Interviewer: The target is aspartyl-tRNA synthetase from Nautiliaceae.

Target sequence: MNKLPLINLKKNDVFKIVDFDDSCKNLKQRLIDLGIAKNQMGQVINKSLFGPIEIDIDGRKIAIGRGMAKKIFVKKFECPLF

Starting antibody Fv: VH: QVQLVQSGAEVKKPGASVKVSCKASGYTPRFSTALWVRQAPRQGLEWMGMIYVVSGDTRYAQKFKDRVTMTRDTSTSTVYMELSSLRSEDTAVYYCARLDFDPDTGTWKAYWGQGTLVTVSS VL: DIVMTQTPLSLSVTPGQPASISCRSSESLLHSNGLNLLYWYLHKPGQPPQLLIYLASNRYSGVPDRFSGSGSGTDFTLKISRVEAEDVGVYYCMQSLKIPPTFGGGTKVEIK

Here is the predicted structure of the unmutated complex.
């Protein structure tokens, strides 16, 4: 499985959430409060050099801090340019 | 099944602009990319550019980047390609296509419009 | 831009006989994810291009199993095991590794 941190994705990447960093249980509750769970599909809507990462997850736009984005693991689906 | 319907044929003079529309019907894809390809008479296929439907972000072939604008209207499931400063060599059939992500198979599906003839003559 | 070279430029085939079309790219089409970003299209006059093969070897939905794609890196082949009248048209390979995606010059397939 080619998983990588959400922070490593680029604008417009399509992804599925596959795992979280288990080292902090408080992170899991914060993800639940945001409605973020394994197997959700999403897309990166905006990513600036220093700000949060904006994603579309299940049709909702949410902003993810870069620290949290390092702890969310995803599978990326390459879009052909065709 | 998604169907793409393009606007009708156009005749333009050199220096004018043309705007071709491409409307998707059948369903509204969540993760979709649209693109435009053209074919001039007795020529092969030529990729012009693409638009990410959700973000509105675009990528253009260098050849066209100064003359092409691609936009979308998500409320009508329509994408547009506008080509300005038309020349006789822009006479071509212009095709739109959409790539829709299918989460069930994890693959991209492609749909094509019927083509739009644009004729540029003086 | 990546240059795509197709051979032959045309084929005249007796119905029921095999056909083979070659596509060569100026750069490897192997993406870092292990996939060859190479596609085959059939373009019939008056119709939009139709996708036949994606990612070098996968048949698109609804495409008959007489069509097969193979190859890797810079050399790719489309084979039609038994050409039928409905297969007439111009075949194009296309790369989607780099912007702009580029097409081969086309191979016209006709029935004798």
């Amino acid at each position: 499985m080619n998983k990588l941190p959400l922070i490593n994705l680029k604008k417009n990447d399509v992804f599925k959430i596959v795992d979280f960093d288990d080292s902090c249980k408080n992170l899991k509750q914060r993800l639940i409060d945001l409605g973020i769970a394994k197997n959700q599909m999403g897309q990166v809507i905006n990513k600036s050099l220093f700000g949060p990462i904006e994603i579309d997850i299940d049709g909702r736009k949410i902003a993810i801090g870069r620290g949290m984005a390092k702890k969310i693991f995803v599978k990326k689906f390459e879009c052909p340019l065709f | 099944q998604v169907q793409l319907v393009q606007s009708g044929a156009e005749v333009k003079k050199p220096g004018a602009s043309v705007k071709v529309s491409c409307k998707a019907s059948g369903y509204t894809p969540r993760f979709s990319t649209a693109l435009w390809v053209r074919q001039a008479p007795r020529q092969g296929l030529e990729w012009m550019g693409m638009i990410y439907v959700v973000s509105g972000d675009t990528r253009y072939a260098q050849k066209f980047k100064d003359r092409v604008t691609m936009t979308r209207d998500t409320s009508t499931s329509t994408v547009y390609m506008e080509l300005s400063s038309l020349r006789s060599e822009d006479t071509a059939v212009y095709y739109c296509a959409r790539l829709d992500f299918d989460p069930d198979t994890g693959t991209w599906k492609a749909y094509w419009g019927q083509g739009t003839l644009v004729t540029v003559s003086s | 831009d990546i240059v795509m070279t197709q051979t032959p430029l045309s084929l005249s085939v007796t119905p029921g006989q095999p056909a083979s079309i070659s596509c060569r790219s100026s750069e490897s089409l192997l993406h870092s994810n292990g996939l060859n970003l190479l596609y085959w299209y059939l373009h019939k006059p008056g119709q939009p291009p139709q996708l036949l093969i994606y990612l070098a070897s996968n048949r698109y939905s609804g495409v008959p199993d007489r069509f097969s794609g193979s190859g890797s890196g810079t050399d790719f082949t489309l084979k039609i095991s038994r050409v039928e009248a409905e297969d007439v048209g111009v075949y194009y390979c296309m790369q989607s590794l780099k912007i702009p995606p580029t097409f081969g010059g086309g191979t016209k397939v006709e029935i004798k």

Designer: None of these antibodies has been made or assayed, so every structure and binding effect here is a prediction.

Interviewer: Numbering sequentially along each chain, what does light-chain L97→F do in CDR-L3?

Designer: It is predicted to leave binding about the same. Neither leucine nor phenylalanine keeps a stable contact with the target, so the larger ring seems to have nothing to engage. The starting design remains the reference, the best so far on which each round builds.

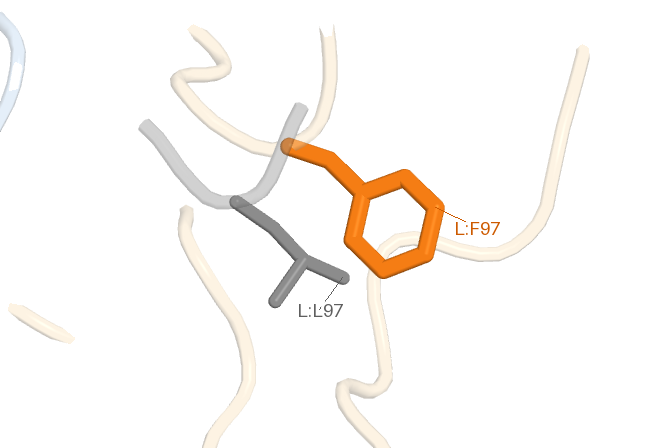
Light-chain L97→F, with the old side chain in gray and the new in orange; target residues, blue in close-ups, are too distant to appear here. Only one of the repeated predictions is pictured each time, with dashes for its possible hydrogen bonds; some don't hold up in repeat predictions, and the text doesn't count them.

Interviewer: What about heavy-chain A110→S, in CDR-H3?

Designer: This substitution is predicted to boost binding, and it joins the reference. Serine adds a small hydroxyl group but, like alanine, has no lasting contact with the target. Elsewhere, heavy-chain V54 comes to rest against target Q43. The effect may be indirect, through the way the loop sits, but the contacts don't establish a cause.

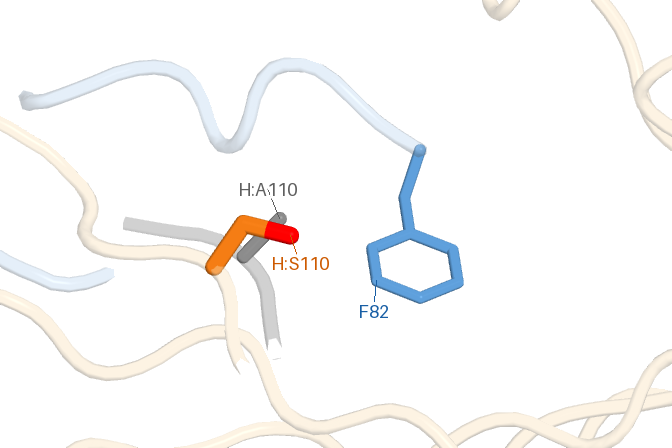
Heavy-chain A110→S, shown with target F82.

Interviewer: How does the CDR-H1 pair, heavy-chain F31→M/L35→V, fare?

Designer: Predicted binding hardly moves, so neither is kept. Methionine retains the phenylalanine's contacts with target V14 and M41 but gives up G42 and Q43, while valine still meets target F82. Packing also shifts around the target's tail: heavy-chain V37 gains target F82, heavy-chain M50 trades F82 for L81, heavy-chain Y52 gains C79, and heavy-chain L99 loses C79 and L81. Gains may offset losses, though the two substitutions can't be judged separately.

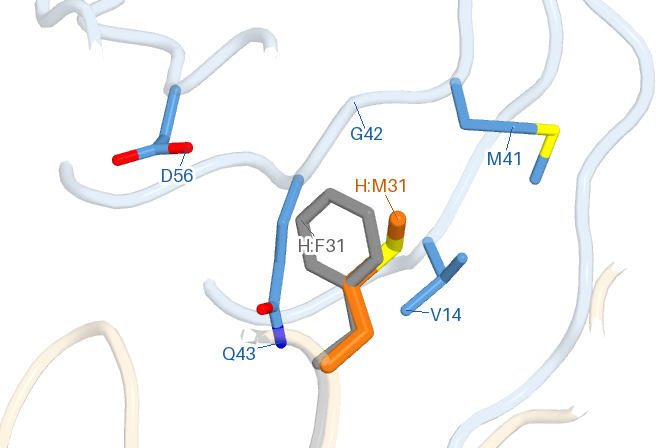
Heavy-chain F31→M, shown with target V14, M41, G42, Q43 and D56.

Interviewer: And heavy-chain P103→M, in CDR-H3?

Designer: That is predicted to diminish binding, and the proline stays. It only grazes target M41, and the methionine variant can't be placed reliably, so there are no new contacts to interpret. Proline restricts the backbone, and its value may lie in shaping the loop.

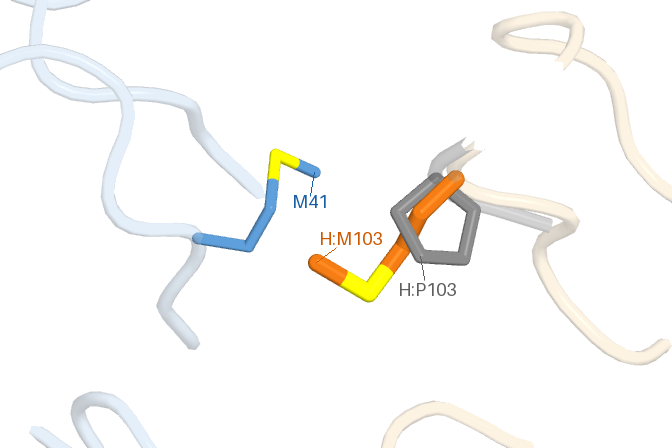
Heavy-chain P103→M, shown with target M41.

Interviewer: What happens with heavy-chain L99→Y, in the same loop?

Designer: A boost in binding is predicted, making this the new reference. Tyrosine lies against target C79, L81 and F82, as leucine does, and light-chain Y39 gains a contact with target F82. The ring may help this hydrophobic tail settle between the two antibody chains, although the unchanged partners at heavy-chain position 99 leave the reason uncertain.

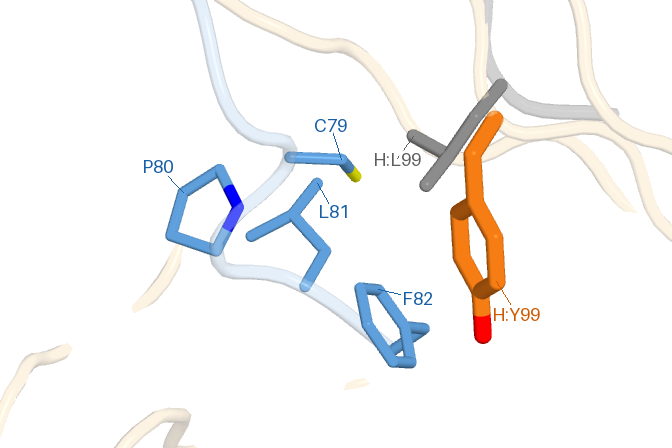
Heavy-chain L99→Y, shown with target C79, P80, L81 and F82.

Interviewer: In CDR-H2, what comes of heavy-chain Y52→P?

Designer: Binding is predicted to diminish, so the reference keeps its tyrosine. Proline still touches target N12, but heavy-chain D57 loses its hydrogen bond to that residue, and heavy-chain V54 moves from target Q43 to I45. This suggests that proline distorts the loop, preserving its own contact while displacing its neighbours.

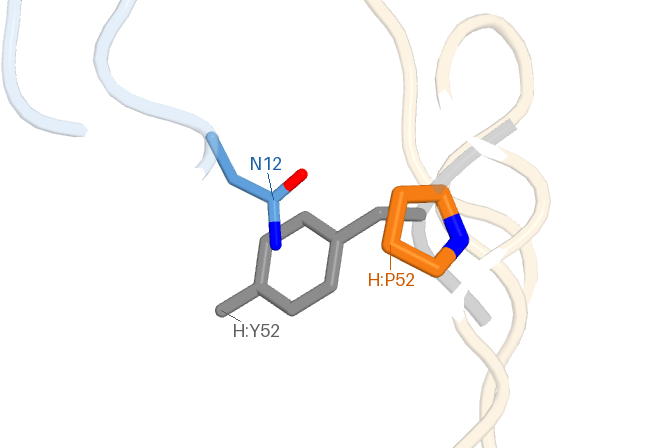
Heavy-chain Y52→P, shown with target N12.

Interviewer: And heavy-chain Y52→L at the same position?

Designer: Leucine is predicted to diminish binding sharply and is set aside. Tyrosine rests against target N12, whereas the leucine variant has no dependable modelled arrangement. Since leucine lacks proline's backbone restriction, that restriction can't explain both results. The flat aromatic ring itself may be needed, either against the target or to support the loop.

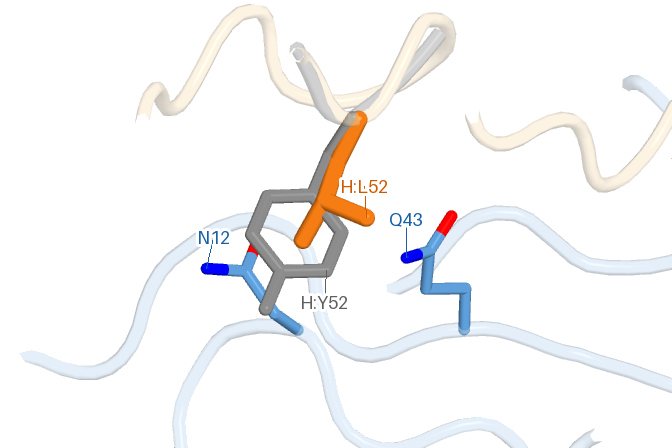
Heavy-chain Y52→L, shown with target N12 and Q43.

Interviewer: What does heavy-chain W108→R do in CDR-H3?

Designer: The prediction is greatly diminished binding, so tryptophan stays. It spreads across target V14, F77, E78, C79, P80 and L81 and forms a hydrogen bond to the backbone of E78. Where the arginine variant sits is uncertain. Arginine can also donate hydrogen bonds, but a flexible, charged side chain is probably a poor replacement for a broad ring on this mostly nonpolar patch.

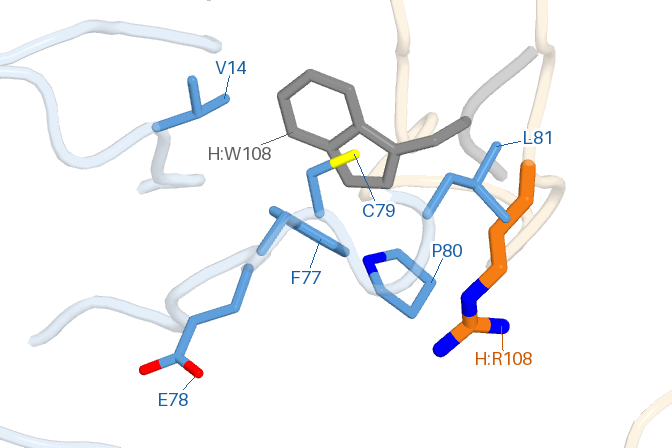
Heavy-chain W108→R, laid onto the earlier design's pose, with target V14, F77, E78, C79, P80 and L81.

Interviewer: How about a nonpolar residue there, heavy-chain W108→I?

Designer: It too is predicted to diminish binding greatly, and the reference stands. Isoleucine holds none of tryptophan's contacts steadily and can't make its hydrogen bond. Around it, heavy-chain F101 trades target M41 for C79, heavy-chain F31 gains target D56, heavy-chain V54 loses target Q43, and light-chain Y39 loses target L81. Together, the two rounds suggest that this site needs tryptophan's combination of reach, flat surface and hydrogen-bond donor.

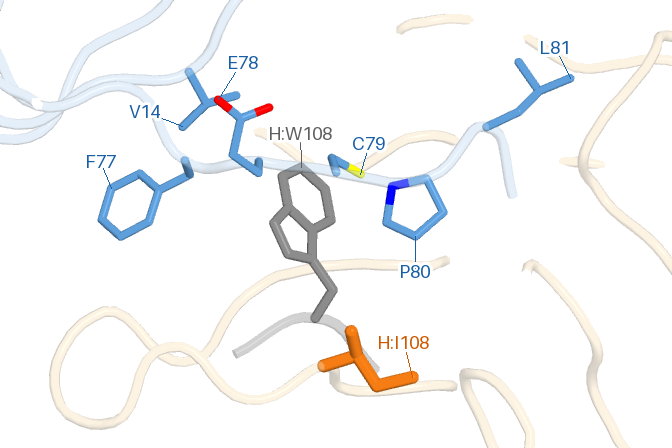
Heavy-chain W108→I, shown with target V14, F77, E78, C79, P80 and L81.

Interviewer: Back in CDR-H1, what about heavy-chain F31→Y?

Designer: Tyrosine is predicted to boost binding and is carried forward. Its ring preserves phenylalanine's contacts with target V14, M41, G42 and Q43, and it adds hydrogen bonds to the side chain of target D56 and the backbone of D56 and D58. Heavy-chain F101 also gains target V14, while heavy-chain V54 loses target Q43. The likely benefit is a hydroxyl that reaches the polar edge of the patch while the ring keeps its place.

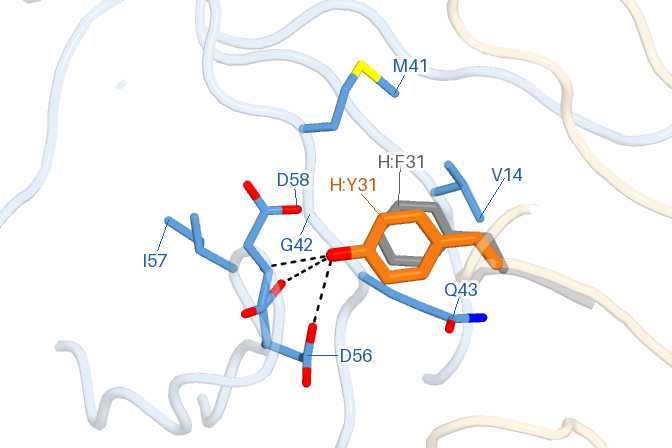
Heavy-chain F31→Y, shown with target V14, M41, G42, Q43, D56, I57 and D58.

Interviewer: And heavy-chain T33→S, further along that loop?

Designer: No appreciable change in binding is predicted, so threonine is retained. It touches target F82, and serine, lacking its methyl group, no longer does so consistently. That contact appears to contribute little.

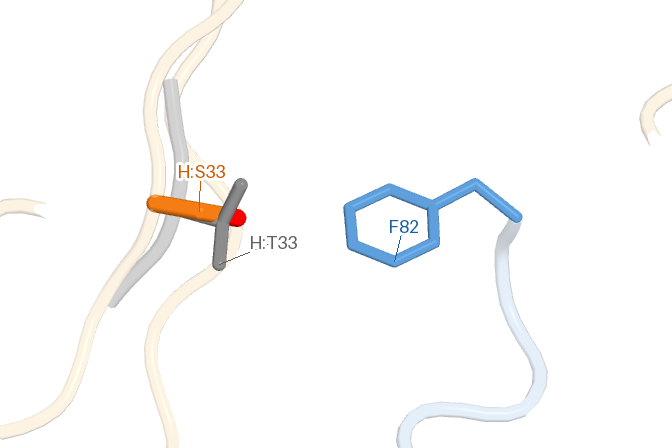
Heavy-chain T33→S, shown with target F82.

Interviewer: What follows from heavy-chain Y31→W?

Designer: It is predicted to diminish binding steeply, and tyrosine remains in the reference. Tryptophan still meets target V14, M41 and Q43 but loses G42 and the hydrogen bonds to D56 and D58. Heavy-chain V54 regains target Q43, and heavy-chain F101 loses target V14. Phenylalanine lacks those hydrogen bonds too, so a drop this large may also reflect an awkward fit for the bulkier ring.

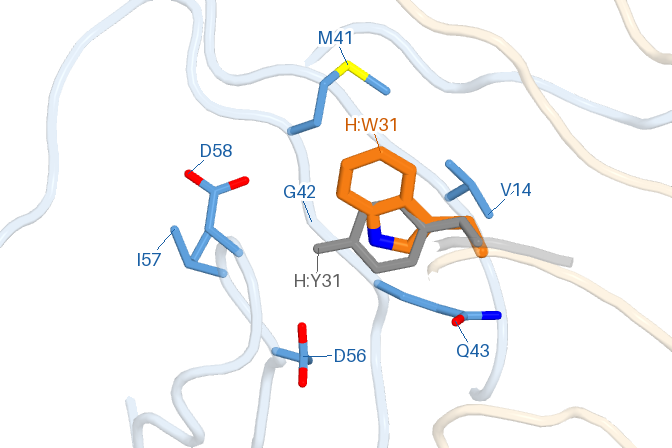
Heavy-chain Y31→W, shown with target V14, M41, G42, Q43, D56, I57 and D58.

Interviewer: How does heavy-chain G106→E/light-chain P101→H turn out, in CDR-H3 and CDR-L3?

Designer: Together they are predicted to boost binding, and both enter the reference. Glycine only brushes target F77, whereas glutamate lies against it and forms salt bridges with target K16 and K75. On the light chain, proline has no persistent contact, and histidine just skims target F82. Pairing an acid with the lysines is the more obvious explanation, but neither substitution appears alone, so the credit stays with the pair.

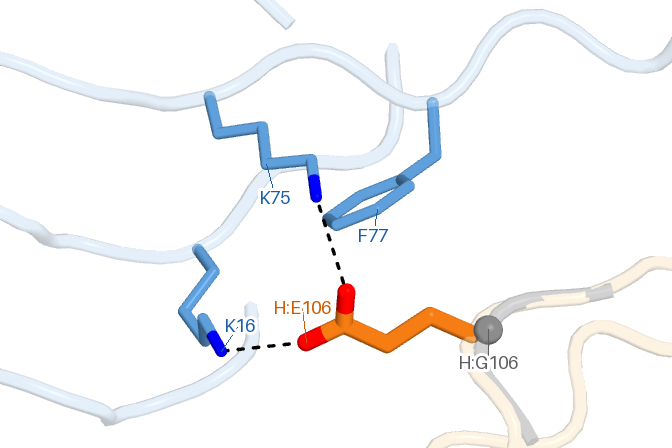
Heavy-chain G106→E, shown with target K16, K75 and F77.

Interviewer: What about heavy-chain Y99→I, in CDR-H3?

Designer: Binding is expected to stay about level, so tyrosine is kept. Isoleucine maintains the contacts with target L81 and F82 and loses C79. An aromatic ring therefore seems unnecessary in this reference. The contacts don't explain why isoleucine matches tyrosine here when leucine falls short of it in an earlier background.

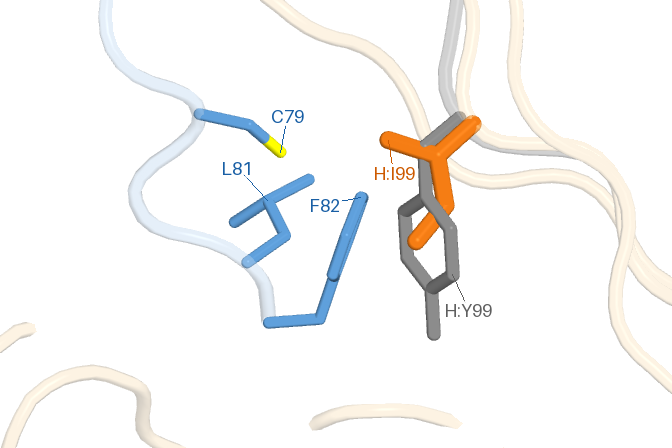
Heavy-chain Y99→I, shown with target C79, L81 and F82.

Interviewer: And heavy-chain S55→G, in CDR-H2?

Designer: This round leaves predicted binding essentially unchanged, and serine stays. It forms a hydrogen bond to target N12 and rests against I45, while glycine keeps only a faint touch on I45. The bond may be dispensable because heavy-chain Y52 and D57 also engage target N12.

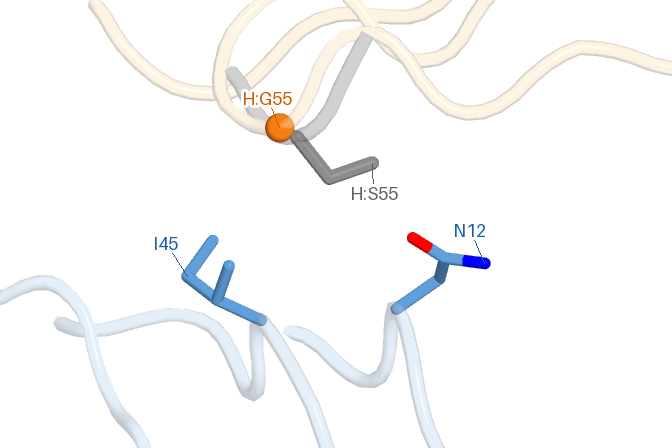
Heavy-chain S55→G, shown with target N12 and I45.

Interviewer: Which design comes out best overall?

Designer: The one carrying heavy-chain F31→Y/L99→Y/G106→E/A110→S and light-chain P101→H. It is predicted to bind far better than the starting design, and its interface is modelled with confidence.

Its sequence: VH: QVQLVQSGAEVKKPGASVKVSCKASGYTPRYSTALWVRQAPRQGLEWMGMIYVVSGDTRYAQKFKDRVTMTRDTSTSTVYMELSSLRSEDTAVYYCARYDFDPDTETWKSYWGQGTLVTVSS VL: DIVMTQTPLSLSVTPGQPASISCRSSESLLHSNGLNLLYWYLHKPGQPPQLLIYLASNRYSGVPDRFSGSGSGTDFTLKISRVEAEDVGVYYCMQSLKIPHTFGGGTKVEIK

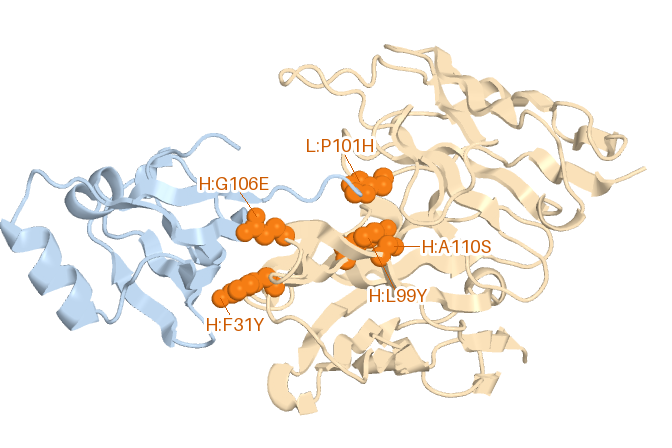
The whole final complex, with the target in pale blue, the antibody in pale orange and the side chains that differ from the start as orange spheres.

Interviewer: So what does this target want from a binder?

Designer: The predictions favor particular aromatic residues on the heavy chain. Tryptophan at 108 covers target V14 and the stretch from F77 to L81, with a hydrogen bond to the E78 backbone. Tyrosine at 31 lies on target V14 and M41 through Q43 while bonding to D56 and D58. Tyrosine at 52 sits against target N12.

Around these, they favor a bulky, largely hydrophobic residue at heavy-chain 99, either tyrosine or isoleucine, against target L81 and F82, with light-chain Y39 meeting the same tail. They also favor serine at heavy-chain 110, for unclear reasons, and glutamate at heavy-chain 106 facing target K16 and K75, at least alongside light-chain H101. Heavy-chain R30 and D57 supply further modelled salt bridges, to target D56 and K11 respectively, though no round probes them.

Heavy-chain 33 and 55 and light-chain 97 tolerate the substitutions tried. The changes to avoid, as far as predicted binding goes, are on the heavy chain: removing the ring at 52 or 108, enlarging 31 to tryptophan, and replacing the proline at 103 with methionine.